The nanobody covered a stretch of β-sheet and adjoining loops on the bacterial small ribosomal subunit protein bS6. This surface mixed nonpolar and aromatic side chains with acidic and basic ones. All structures and binding effects described here were inferred by computation, not observed in experiments.

Target sequence: MNKYEVMFIVRPDMEEAEIKKTADDMKKVLADNGAKFLEEKSLGQKELAYEINKFKTGYYYLFVVEAESKATKEFDRVARINESLLRHLVVKVED

Starting nanobody sequence: EVQLVESGGRLVRTGGSLRLSCAASGFVSVIRISGWFRQAPGKEREVVAAIVPELAVLWHADSVKGRFTISRDNAKNTVYLQMNSLKPEDTAVYYCAASRGLRLPEKYWAYWGQGTQVTVSS

In silico complex, binder last:
Amino acid sequence: MNKYEVMFIVRPDMEEAEIKKTADDMKKVLADNGAKFLEEKSLGQKELAYEINKFKTGYYYLFVVEAESKATKEFDRVARINESLLRHLVVKVED
Amino acid sequence: EVQLVESGGRLVRTGGSLRLSCAASGFVSVIRISGWFRQAPGKEREVVAAIVPELAVLWHADSVKGRFTISRDNAKNTVYLQMNSLKPEDTAVYYCAASRGLRLPEKYWAYWGQGTQVTVSS
């Protein structure tokens, strides 16, 4: 088990319920692959440093999990094909 | 190991401008967030601006929005804080900081410069 921090940005041009469902779907990818959630935060709508797909804002989420690498690899795979995500980043944290 | 070296703090007049620089060296590939904190006399240290380059995300405190701009020169591993329209309330020690993770509370920022004094006079 390793500690990971997972941040992703959901496109802003959907209904609030669809944005939340997108985030819940991404949470489920980690949970179904054995991740233990230490924190999950909806950081709200924020400005981007530059436009991504013509969007200037997005909805930010941060998860902190303990997981095996298979969970974060599956998250990365799903995130790459999810058209509702603008960006994602998985960071392994060691102490 | 990561080392951060700030430069550029000095005395300026109200309404003036100042640019701070923070050069990073060592194992810089571990840095996920770079940013600037400040601590005014008698106050808690607060985040002023931060950048997460891999996500194209900028963050500025409300008190400096529109006046301060954070930027990064990736080729030089250098982060800048352009401070315009300076006010006496901006007087503080400014710290360059960096984190290996994505969490924003101060306790998660592992690397700190020694600080540079900015003083804004009437």

Residues are numbered sequentially along each chain, not by an antibody scheme.

## Design 1: Tyr108→Arg

The predicted affinity of the Tyr108→Arg variant was about the same as that of the starting design. In the binder's CDR3, tyrosine had only grazed target Glu39, and arginine found no lasting partner despite its complementary charge. Tyr108 was retained.

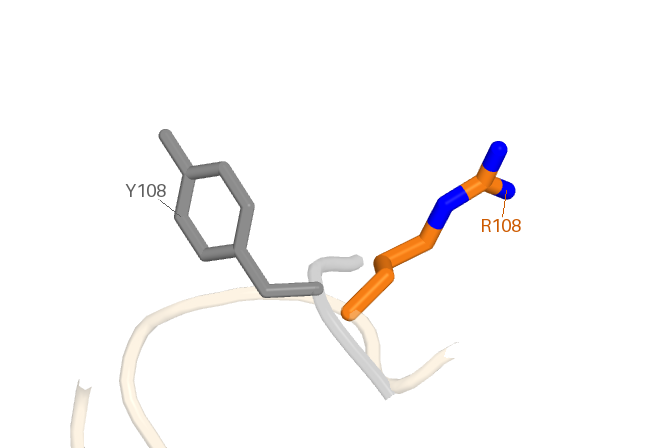
Tyr108→Arg, with the old binder laid onto the new pose, the old side chain gray and the new one orange; target residues, blue elsewhere, are too distant to appear. Here and below, any dashes link polar atoms that lie close in one sampled model; a bond that most other predictions lack is treated as absent in the text.

## Design 2: Arg103→Tyr

In the Arg103→Tyr variant, binding was computed to be weaker than at the start. This CDR3 arginine formed salt bridges with target Glu5 and Glu39 and rested against Val64, although it lay near the positively charged Lys3. Tyrosine offered hydrogen bonds and touched target Leu62 and Val64, but these probably could not make up for the lost charge pairing. Arginine stayed.

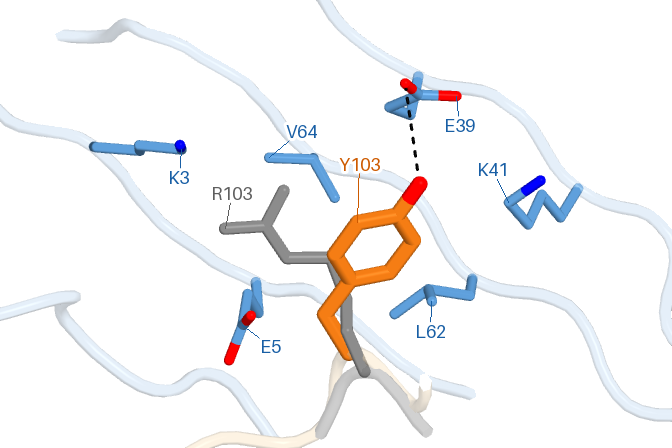
Arg103→Tyr among target Lys3, Glu5, Glu39, Lys41, Leu62 and Val64.

## Design 3: Leu55→Glu

With Leu55→Glu, the modelled complex seemed more loosely bound than the starting one. The CDR2 leucine nestled against target Met7, His88 and Leu89, whereas glutamate kept only Leu89. Binder Glu54 and Leu102 also lost their respective contacts with target Leu89 and Met7. A carboxylate probably suited this largely nonpolar patch poorly, and it was not kept.

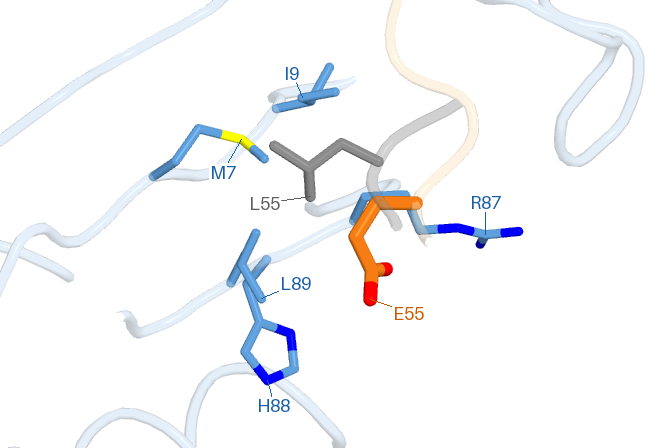
Leu55→Glu beside target Met7, Ile9, Arg87, His88 and Leu89.

## Design 4: Arg103→Val

The Arg103→Val variant had a lower predicted affinity than the starting design. Short and uncharged, valine merely brushed target Glu5 and Leu62, giving up both salt bridges and the contact with Val64. The position appeared to need reach as well as charge, and arginine remained.

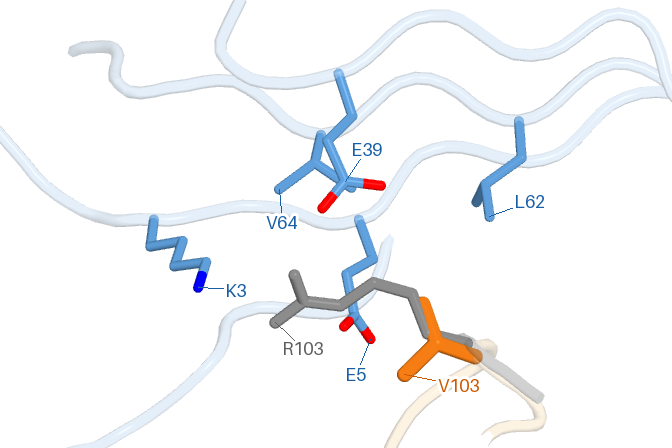
Arg103→Val with target Lys3, Glu5, Glu39, Leu62 and Val64.

## Design 5: Leu55→Trp

In the Leu55→Trp variant, the modelled association was weaker than at the start. Tryptophan lay against target Arg87 and Leu89 but lacked leucine's contacts with Met7 and His88, and binder Glu54 lost touch with target Leu89. The indole was probably too bulky to sit where leucine had, and it was set aside.

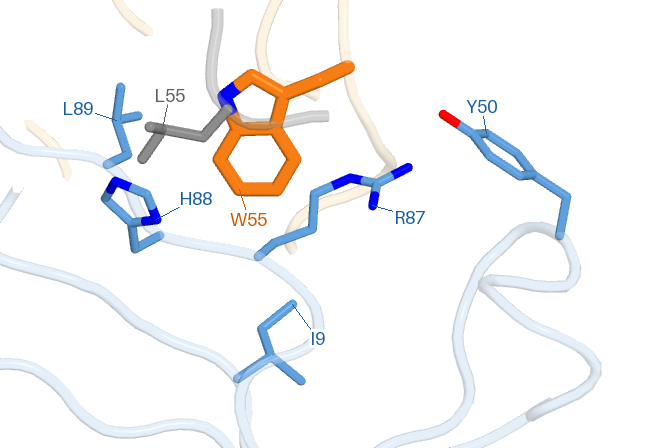
Leu55→Trp, with the old binder laid onto the new pose, near target Ile9, Tyr50, Arg87, His88 and Leu89.

## Design 6: Arg32→Ile

With Arg32→Ile, the complex was predicted to be about as tightly bound as the starting one. Both side chains reached from CDR1 to target Val91, suggesting that this contact relied on hydrocarbon surface and did not need the charge. The starting sequence remained the best design so far.

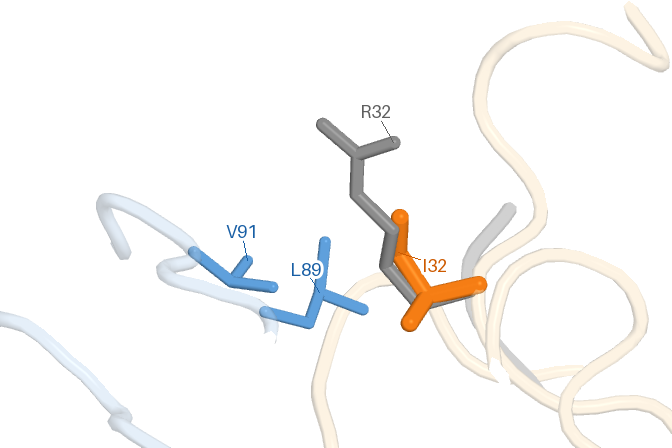
Arg32→Ile next to target Leu89 and Val91.

## Design 7: Leu58→Asn

The computed affinity of the Leu58→Asn variant was higher than that of the starting design. Asparagine touched target Ala49 just as leucine had, so its own contact did not explain the gain. Elsewhere in CDR2, however, backbone hydrogen bonds appeared from binder Pro53 to target Tyr50 and from binder Leu55 to target Tyr60, while binder Ala56 met target Leu48. The replacement may have let the loop settle more closely. It was carried forward.

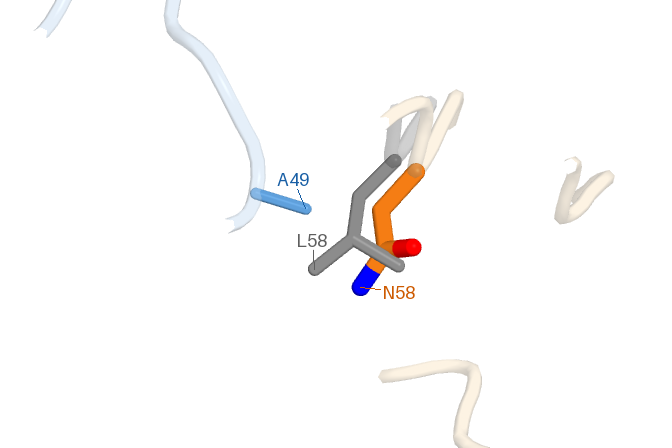
Leu58→Asn beside target Ala49.

## Design 8: Leu55→Ile

In the Leu55→Ile variant, predicted binding was weaker than in the best design so far, which now carried Asn58. Isoleucine kept target Met7 and Leu89 but exchanged His88 for Arg87. All three contacts gained with Asn58 disappeared, as did the packing of binder Leu102 against target Glu5. Branching next to the backbone may have disturbed the loop's fit, and leucine was retained.

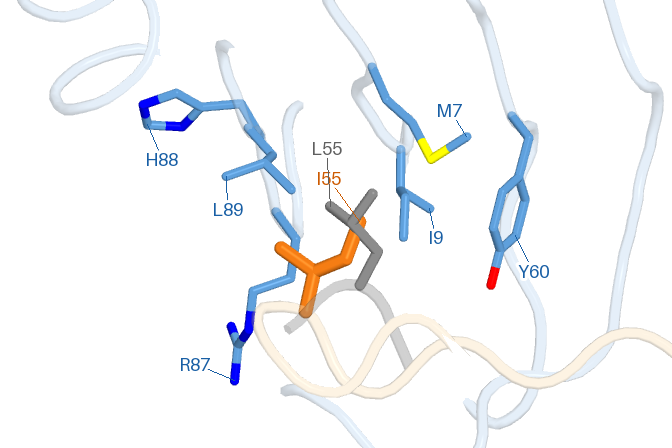
Leu55→Ile among target Met7, Ile9, Tyr60, Arg87, His88 and Leu89.

## Design 9: Arg103→Tyr

With Arg103→Tyr added to Asn58, the modelled complex seemed far more loosely bound than the best design so far. Tyrosine touched target Glu5, Glu39 and Leu62 and hydrogen-bonded to Glu39, but a neutral phenol could not reproduce arginine's salt bridges. The replacement was dropped.

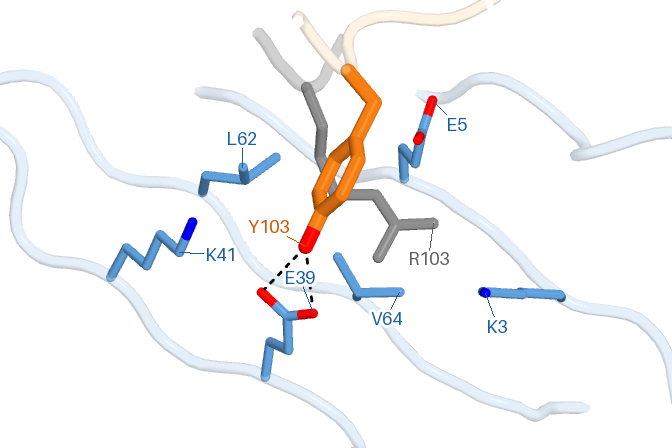
Arg103→Tyr with target Lys3, Glu5, Glu39, Lys41, Leu62 and Val64.

## Design 10: Gly101→Val

The Gly101→Val variant's expected affinity was far below that of the best design so far. The CDR3 glycine had only skimmed target Glu5, Val91 and Val93. Valine made fuller contact with Glu5 and Val93, but binder Arg103 lost its salt bridge to target Glu5 and its contact with Val64. The added bulk probably displaced a more valuable neighbour, and glycine stayed.

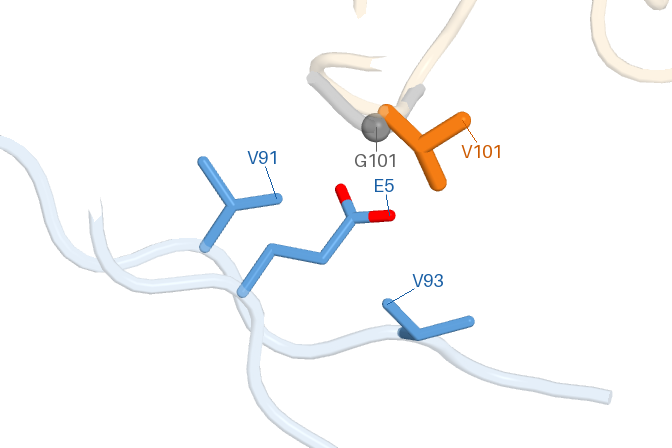
Gly101→Val facing target Glu5, Val91 and Val93.

## Design 11: Leu102→Phe

In the Leu102→Phe variant, binding was predicted to be stronger than in the best design so far. Phenylalanine preserved this CDR3 position's backbone hydrogen bond to target Glu5 and its packing against Glu5, Met7 and Val91, and it also reached Leu89. Binder Leu55 gained a contact with target Arg87. The broad ring seemed to cover the sheet's nonpolar patch more fully, and Phe102 was carried forward with Asn58.

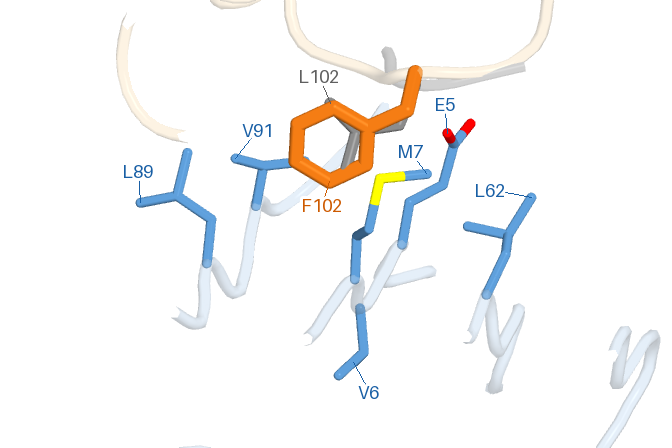
Leu102→Phe against target Glu5, Val6, Met7, Leu62, Leu89 and Val91.

## Design 12: Arg103→Tyr

With Arg103→Tyr next to Phe102, the computed complex was much looser than the best design so far. Tyrosine kept the backbone hydrogen bond to target Glu5 and hydrogen-bonded to Glu39 and Lys41. Binder Arg100 also paired with target Glu94, and binder Phe102 reached target Val6. These additions apparently counted for less than the lost salt bridges to Glu5 and Glu39, and Arg103 was kept.

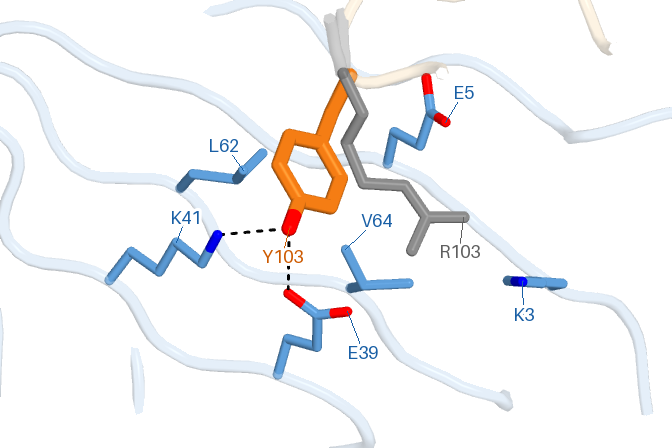
Arg103→Tyr near target Lys3, Glu5, Glu39, Lys41, Leu62 and Val64.

## Design 13: Leu55→Ile

Made alongside Asn58 and Phe102, Leu55→Ile gave a lower predicted affinity than the best design so far. This time the backbone hydrogen bond to target Tyr60 survived, and isoleucine added packing against Ile9 and Tyr60 while losing Leu89. The details differed from the earlier isoleucine variant, but both suggested that shape mattered even at equal size. Leucine stayed.

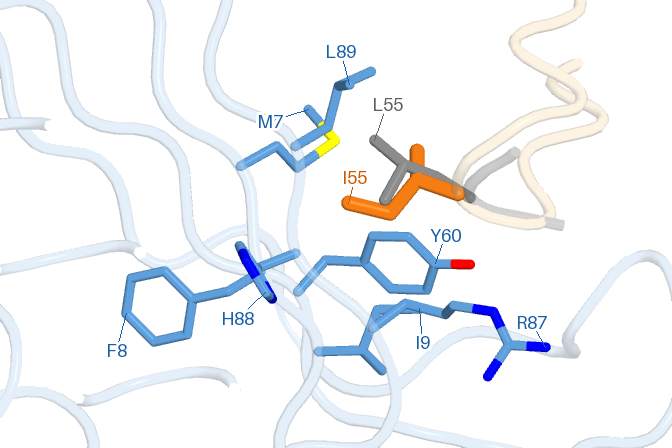
Leu55→Ile with target Met7, Phe8, Ile9, Tyr60, Arg87, His88 and Leu89.

## Design 14: Pro53→Met

In the Pro53→Met variant, modelled binding was far weaker than in the best design so far. Proline's backbone had hydrogen-bonded to target Tyr50, whereas methionine held no stable contact. Binder Trp59 gained target Lys46, but binder Leu55 lost its links to target Tyr60 and His88, and binder Ala56 parted from target Leu48. Proline's rigid ring probably held CDR2 in shape, and it was retained.

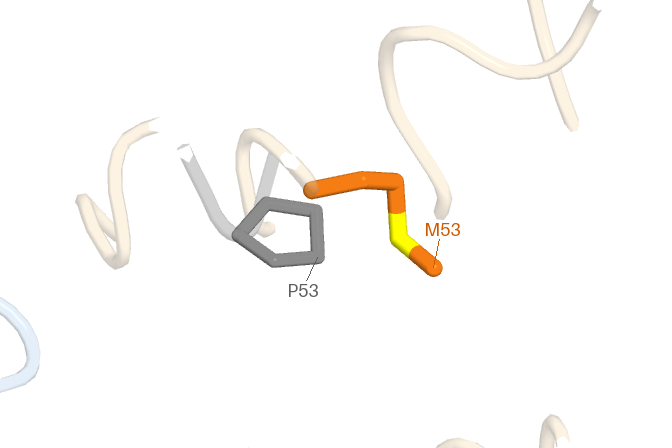
Pro53→Met, with no target residue near enough to be drawn.

## Design 15: Leu55→Trp

With Leu55→Trp added to Asn58 and Phe102, the complex was predicted to be far more loosely bound than the best design so far. Leucine had touched target Met7, Arg87, His88 and Leu89. The variant could not be placed reliably on the target, so crowding was a plausible cause that no contacts could confirm. Tryptophan was not kept.

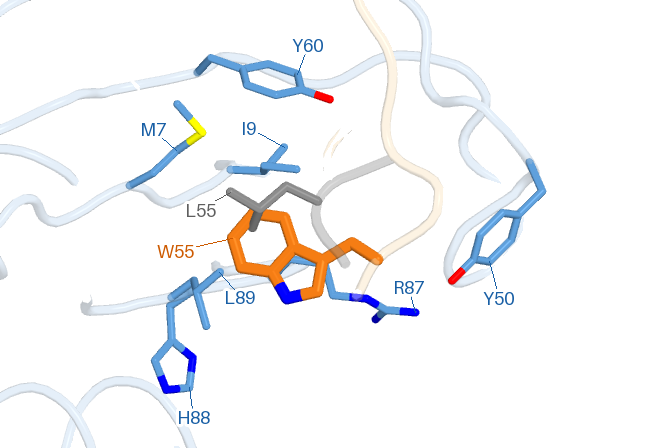
Leu55→Trp with target Met7, Ile9, Tyr50, Tyr60, Arg87, His88 and Leu89.

## Design 16: Val57→Leu

The Val57→Leu variant's computed affinity was higher than that of the best design so far. The CDR2 valine had rested against target Tyr60 alone, while leucine also reached Lys46, perhaps along its hydrocarbon stem. That extra reach apparently outweighed the loss of contact between binder Asn58 and target Ala49. The replacement was kept.

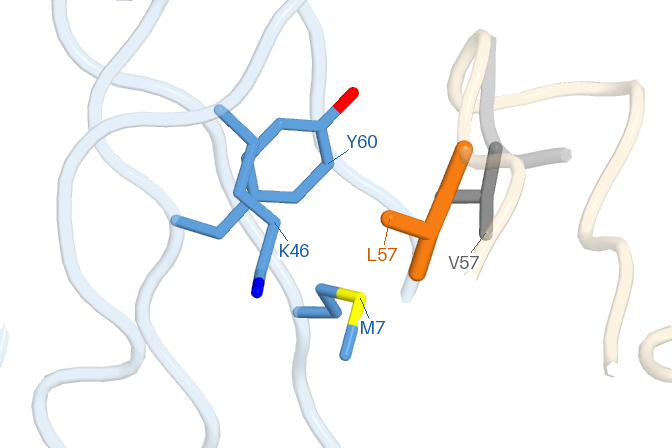
Val57→Leu beside target Met7, Lys46 and Tyr60.

## What the target wanted from a binder

The best design overall combined Val57→Leu, Leu58→Asn and Leu102→Phe. Its interface was modelled with confidence, and its predicted binding was far stronger than that of the starting design.

Final nanobody sequence: EVQLVESGGRLVRTGGSLRLSCAASGFVSVIRISGWFRQAPGKEREVVAAIVPELALNWHADSVKGRFTISRDNAKNTVYLQMNSLKPEDTAVYYCAASRGFRLPEKYWAYWGQGTQVTVSS

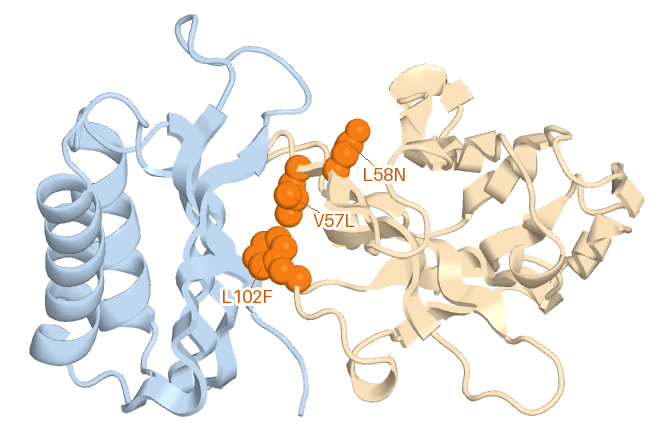
The final complex, with the target pale blue, the binder pale orange and the side chains that differ from the start as orange spheres.

CDR2 and CDR3 carried the interface. In CDR3, the predictions favored phenylalanine at 102 over target Met7, Leu89 and Val91, a long, positive arginine at 103 to pair with target Glu5 and Glu39, and glycine at 101, probably to leave room for that pairing. In CDR2, they favored proline at 53, leucine at 55 against target Met7, His88 and Leu89, leucine at 57 across target Lys46 and Tyr60, and asparagine at 58. This loop also made backbone hydrogen bonds with target Ala49, Tyr50 and Tyr60. Binder positions 32 and 108 were indifferent to the one replacement tried at each.

The predictions disfavored tyrosine or valine in place of the charge at 103, valine's bulk at 101, methionine at 53, and an acidic, β-branched or oversized side chain at 55. They tended to reward added contact when it left the salt bridges and the seating of the loops intact.